Student: The target is a bacterial HMG box domain-containing protein: MTTTQQIVNQFTTNVDTEKEYTRAELGKILTQVYHEITSDKKVKTEKKPKKEKKEKSDDDEPKKKREPTAYNLFVKEQMPLIKEEFPELSRQDLMRKVGEAWKASKE
The starting minibinder is: SNPAEDFLEELREILRRLPRRLRREIIDLFRIQFDIMRFLAREGFDDDELEDAFDTFLEFIRESFEDHPDIFEEVEDLLRENMPDLIRYFLNN

A model of the two together, with the target as the first chain:
């Protein structure tokens, strides 16, 4: 079966032909199908092909919640300082100032 | 076309329900954040660190959506749906 045929088959399976979709909705479905079929990326928006019915409770607490990054800490610290120094800045200009300050700190 | 401009195009559709001035503010904020993301990626930030930067940004712009919390949820959902493509774009560009 060709790659094109696989894409058509999967798209037809994912689309409910009795439902009306917007152009944007159909485009998203097609993109997902392309990613699923063309394993070139290896990073697909996977649908848990192997569901674990066995929950795992263990001592490995979620380490995904990691420490704030240096950038996060910098923004949290600098945003109020810049706002206090320049209280009339628009939100865009405030954010520009924070970004510029970060860039300057790296020079 | 690049993923950042594609994202902004979809974002504009969500933001059509906002007053024009607020819509322009949000678009400007995203463009500024994308410039920052590019700089962070070149400094060597990894996928998780770039995601954290987007999380900080979402927290910052939430205040602009005080009167439109449902629209903020749509914006957050769109960003999270596109985040892998955006991060890859910044890491490779």

Tutor: All the structures and outcomes here are computed, and none is measured.

Student: Could the binder substitution F45Y strengthen predicted binding?

Tutor: Yes, it is predicted to. In the loop between binder helices 2 and 3, F45 rests against the target's Y71 and W102. Tyrosine keeps Y71, trades W102 for T69 and hydrogen-bonds to the Y71 backbone. Its added hydroxyl probably helps anchor the loop. This mutant becomes the incumbent, the best design so far.

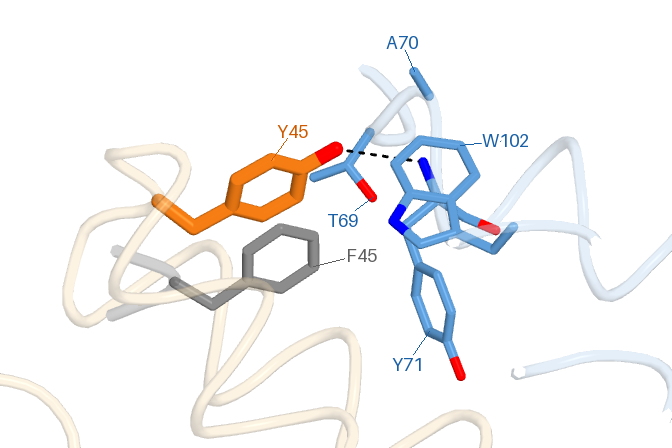
F45Y, with the old side chain in gray, the new in orange, and target residues T69, A70, Y71 and W102 in blue. Throughout, dashed lines are the polar contacts of just the one model drawn; the description keeps to bonds found in a majority of the models.

Student: Following E49F, F57W and E81R, how does the binder compare with the incumbent?

Tutor: Its predicted binding is far worse. On helix 3, E49 touches the target's T69 and F57 its M95, while E81 on helix 4 has no lasting contact. The larger rings may fit poorly, but the mutant cannot be placed reliably, so the cause stays uncertain.

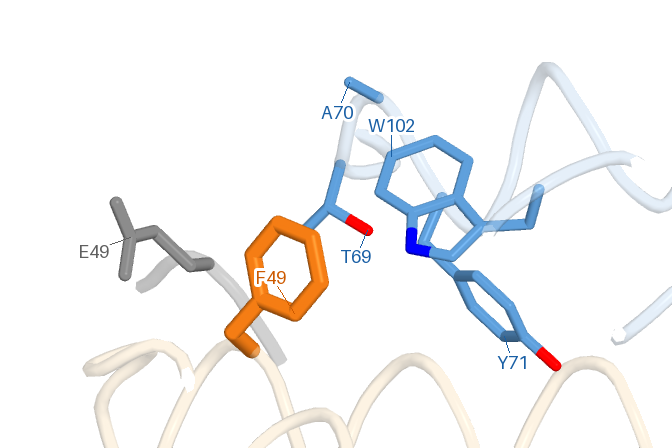
E49F, with target residues T69, A70, Y71 and W102.

Student: Where does D48Q stand?

Tutor: Level with the incumbent, by prediction. Neutral glutamine on helix 3 gives up aspartate's salt bridge to the target's R66 but still lies against that residue as the pose shifts. The bridge seems dispensable, and the incumbent stays.

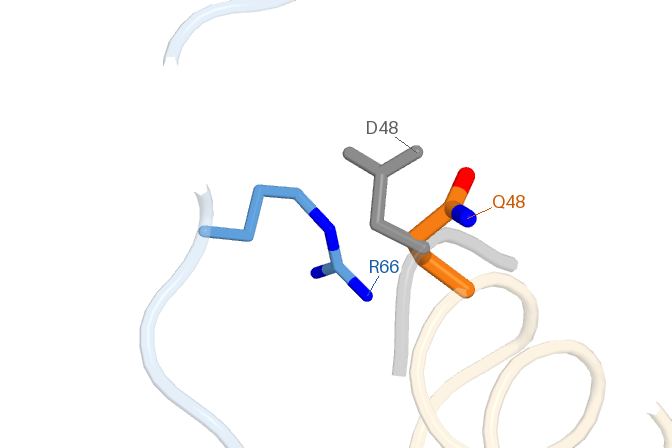
D48Q, with target residue R66.

Student: Is the mutant with F39V and E49D predicted to bind less well than the incumbent?

Tutor: Yes, weaker binding is predicted. On helix 2, F39 spans the target's W102, K103 and K106, whereas the smaller valine reaches only K103. D49 keeps the target's T69 and gains a salt bridge to R66. The binder shifts, its Y45 leaving Y71 for W102. Lost aromatic packing may outweigh the new bridge, though neither substitution is tested alone.

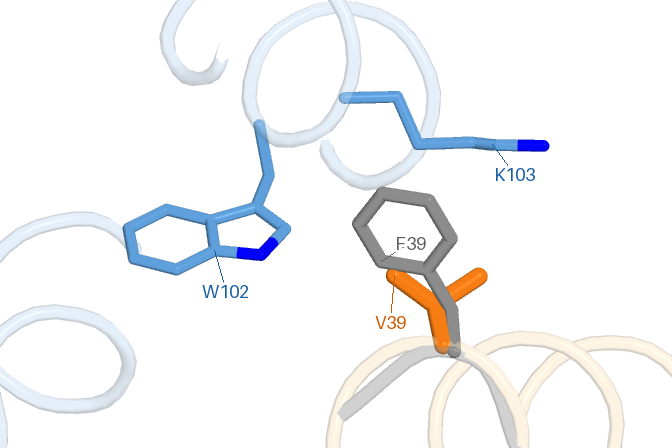
F39V, with target residues W102 and K103 and the old binder overlaid on the new pose.

Student: Could D70E improve predicted binding?

Tutor: No, predicted binding stays level. Neither acid at this helix 4 position holds a contact with the target. The pose moves and the binder's D48 and D52 both lose their salt bridges to the target's R66, again suggesting that these contribute little.

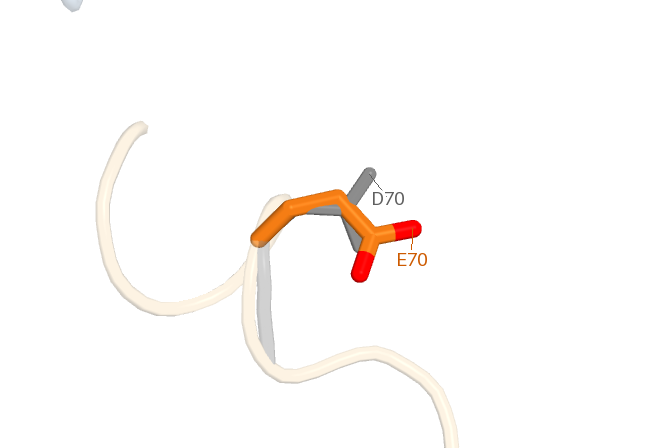
D70E, with the old binder overlaid on the new pose and no target residue near enough to draw.

Student: How does the binder compare after R16Q and N82Y?

Tutor: It is expected to bind comparably. These positions, on helices 1 and 4, have no persistent target contact before or after, which probably explains the tolerance.

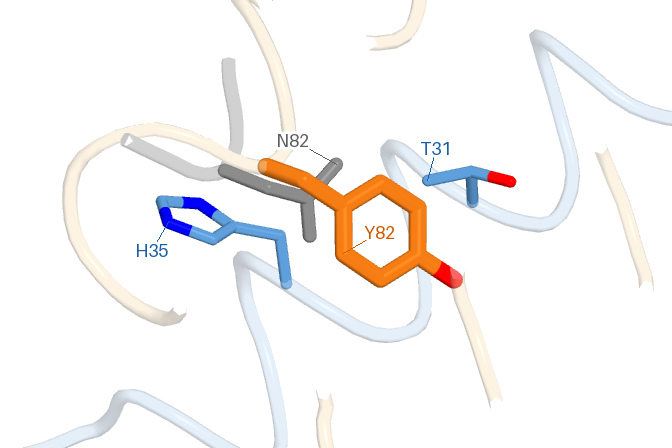
N82Y, with target residues T31 and H35.

Student: Where does the mutant with D35E and L40M fall?

Tutor: Far behind the incumbent in predicted binding. On helix 2, D35 only grazes the target's K103, and E35 holds no contact. L40 lies against both Y71 and W102 of the target, but methionine keeps only Y71. In the shifted pose, the binder's E43 loses W102 and K106, although its Y45 picks up W102. Branched leucine may fit between the rings better than flexible methionine, but D35E could share the blame.

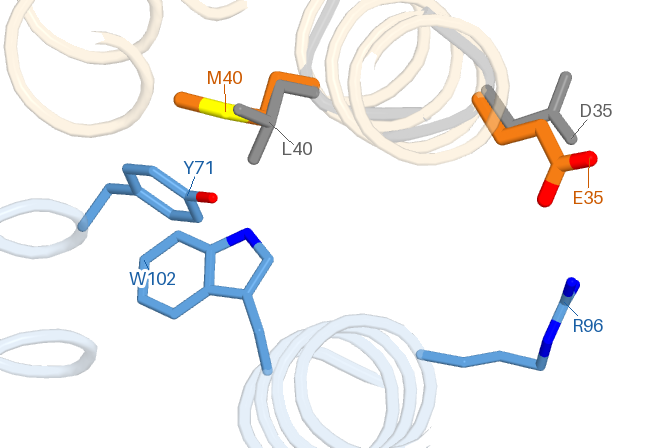
L40M and D35E, with target residues Y71, R96 and W102 and the old binder overlaid on the new pose.

Student: Is weaker binding predicted with E74D, P84Q and D85N?

Tutor: No, comparable binding is expected. All lie on helix 4, where only D85 brushes the target, at H35, and no replacement keeps a contact. The pose moves and the binder's L29 reaches the target's R91, without evident benefit.

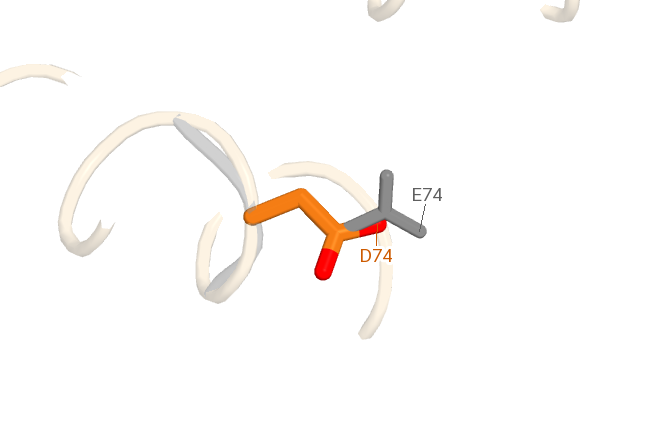
E74D, with the old binder overlaid on the new pose and no target residue within drawing range.

Student: Could E25Q, F39E and D48A boost predicted binding?

Tutor: No, they are predicted to reduce it. Q25 on helix 2 still touches the target's R91 and Q92 but loses the R91 salt bridge. E39 exchanges the ring's packing on W102, K103 and K106 for a salt bridge to K106, and A48 loses R66. Both mutants that remove the binder's F39 fall behind, which suggests the ring matters, though other substitutions accompany each.

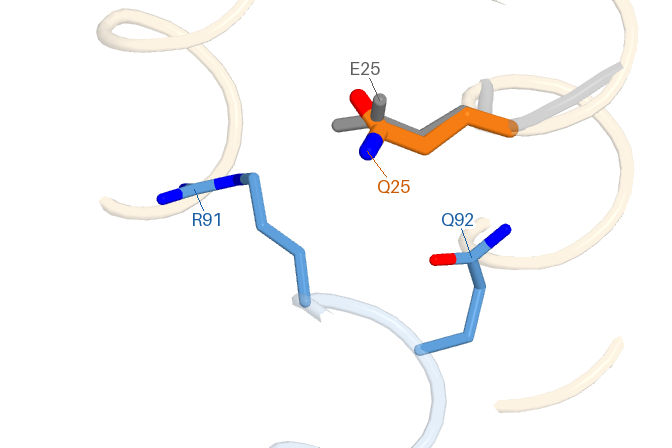
E25Q, with target residues R91 and Q92 and the old binder overlaid on the new pose.

Student: Following I36R, T56L and D70E, how does the binder compare?

Tutor: It binds better in the prediction and becomes the incumbent. On helix 2, I36 lies against the target's Y71 and G99. Arginine still packs on Y71 and adds hydrogen bonds to it and to the M95 backbone. On helix 3, L56 gives up threonine's hydrogen bond to the target's N72 but covers N72, V75 and K76. Arginine's polar reach and leucine's larger nonpolar surface may both help, and their shares cannot be separated. E70 makes no lasting contact, and D70E alone was level earlier.

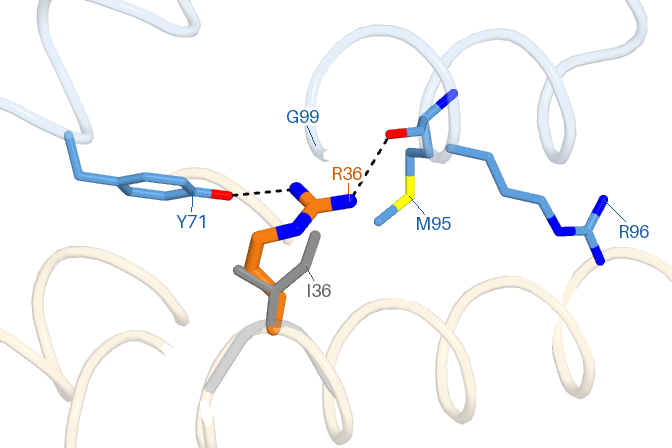
I36R, with target residues Y71, M95, R96 and G99 and the old binder overlaid on the new pose.

Student: Where do E25R, L29Y and Q33Y leave the binder?

Tutor: Far behind the incumbent, as modelled. All sit on helix 2. R25 loses the salt bridge to the target's R91, bringing a like charge instead. Y29 loses leucine's contact with the target's M95, while Y33 keeps M95 and hydrogen-bonds to Y71. As the binder shifts, its F60 loses L94 and its S64 no longer bonds to R91. Repulsion and crowding are both plausible causes.

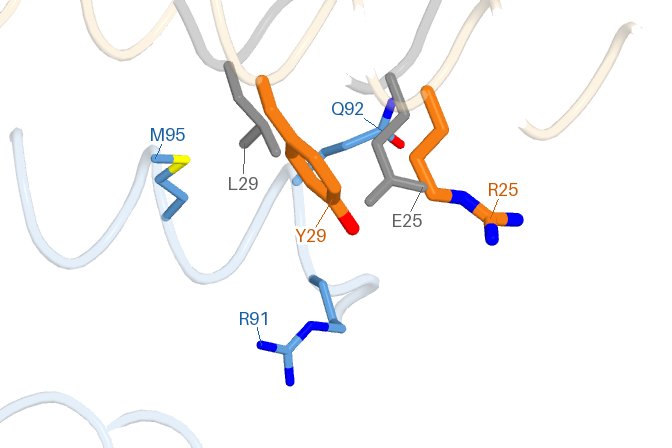
L29Y and E25R, with target residues R91, Q92 and M95.

Student: Is D48Q expected to weaken the present incumbent's binding?

Tutor: No, comparable binding is predicted. Here D48 touches the target's R66 with a backbone hydrogen bond. Glutamine keeps the packing but loses the bond, apparently at little cost. The incumbent stays.

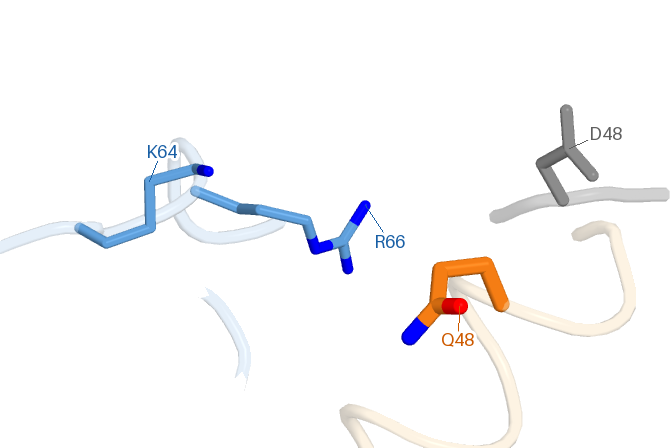
D48Q, with target residues K64 and R66.

Student: Could L40E and E49F strengthen predicted binding?

Tutor: No, predicted binding is far weaker. E40 hydrogen-bonds to the target's W102 but loses leucine's packing on Y71 and W102. F49 leaves the target's T69 for those two rings, and the binder's F39 loses W102 as the pose changes. A charge probably suits this aromatic patch poorly, but E49F also appears in an earlier steep drop, so either could be responsible.

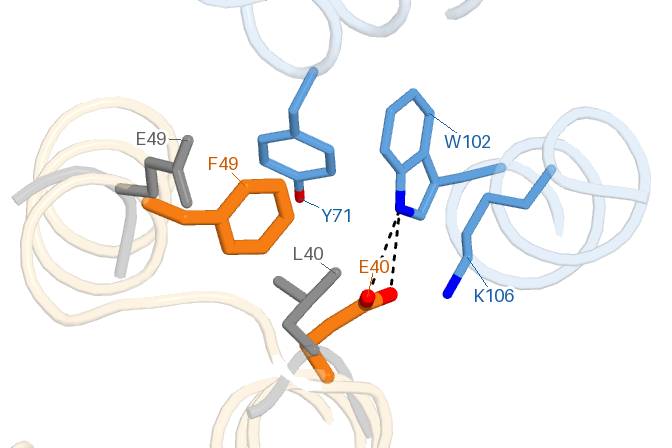
L40E and E49F, with target residues Y71, W102 and K106 and the old binder overlaid on the new pose.

Student: How does the binder compare following P3V and D48Q?

Tutor: It is predicted to bind better and becomes the incumbent. Position 3 on helix 1 has no stable target contact with either side chain. Q48 again packs on the target's R66 without the backbone bond, and the pose shifts. D48Q alone is level, so P3V or the pairing may matter, but the contacts do not explain the gain.

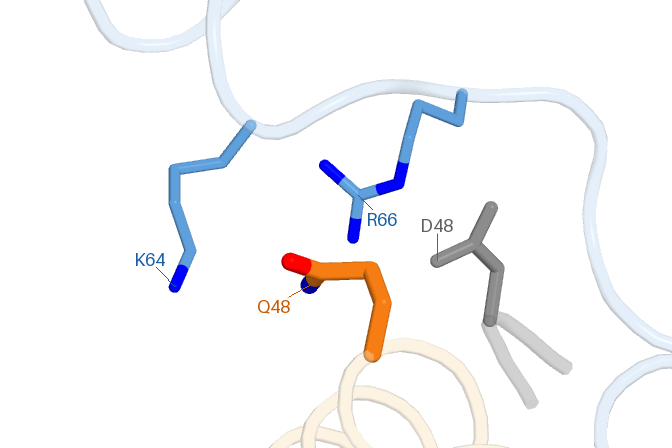
D48Q, with target residues K64 and R66.

Student: Where does the mutant with D28E and E73R stand?

Tutor: Level with the incumbent, by prediction. On helix 2, the longer E28 keeps aspartate's packing and hydrogen bond with the target's Q92 and adds a salt bridge to R96. On helix 4, R73 loses a marginal contact with the target's K28. The extra bridge brings no evident gain.

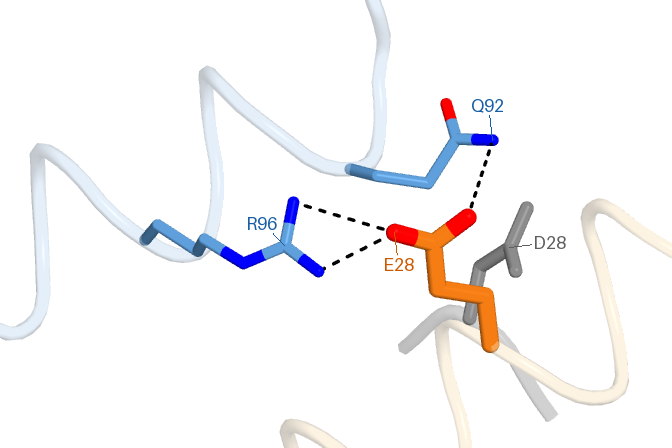
D28E, with target residues Q92 and R96.

Student: Is the mutant with I27V and D28E predicted to bind less well?

Tutor: No, similar binding is expected. Position 27 on helix 2 has no steady contact either way. E28 again bridges to the target's R96, while the binder's L29 loses R91. The bridge may barely repay the cost of taking two charges out of water. The incumbent stays.

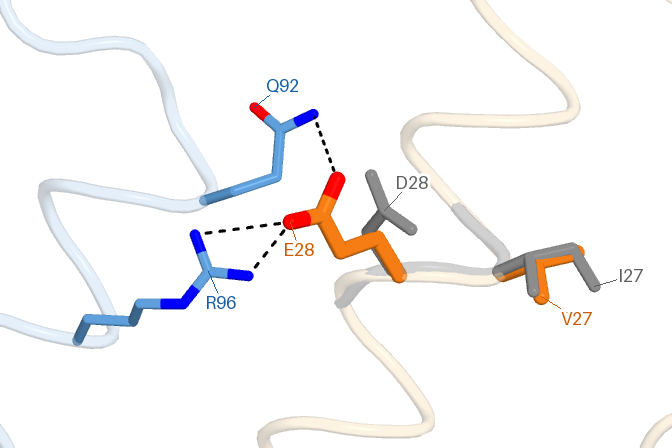
D28E and I27V, with target residues Q92 and R96 and the old binder overlaid on the new pose.

Student: Which design is best overall?

Tutor: The one carrying P3V, I36R, F45Y, D48Q, T56L and D70E. It is predicted to bind far better than the starting design, with a confidently modelled interface.
Its sequence is: SNVAEDFLEELREILRRLPRRLRREIIDLFRIQFDRMRFLAREGYDDQELEDAFDLFLEFIRESFEDHPEIFEEVEDLLRENMPDLIRYFLNN

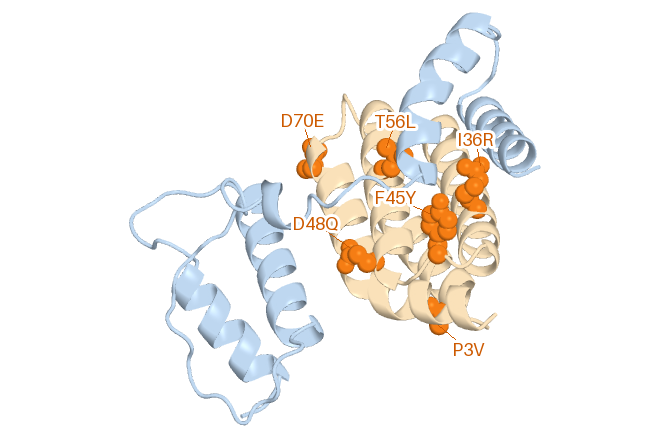
The final complex, with the target pale blue, the binder pale orange and side chains that differ from the start as orange spheres.

Student: What does this target want from a binder?

Tutor: The predictions favor an interface carried by binder helices 2 and 3 and the loop between them. Around the target's Y71 and W102, they favor an aromatic ring at binder position 39, leucine at 40 and tyrosine at 45, whose hydrogen bond accompanies the only gain from a lone substitution. The binder's E43 adds a hydrogen bond to W102. Arginine at 36 and leucine at 56, favored together, reach the target's Y71 and M95 and its patch around V75.

The binder's nonpolar L29, I32, F57 and F60 cover the target's M95, while its E25, E63 and S64 offer acidic or hydroxyl groups to R91. Several of these are never varied, so their importance is inferred from contacts.

The predictions disfavor mutants that shrink or charge binder position 39, replace L40, remove the acid at 25, or put larger rings at 29, 33, 49 or 57, although all this evidence comes from combined substitutions. Salt bridges to the target's R66 and R96 appear to matter little, so the predictions favor preserving the fit around Y71, M95 and W102 over adding charge pairs with those two arginines.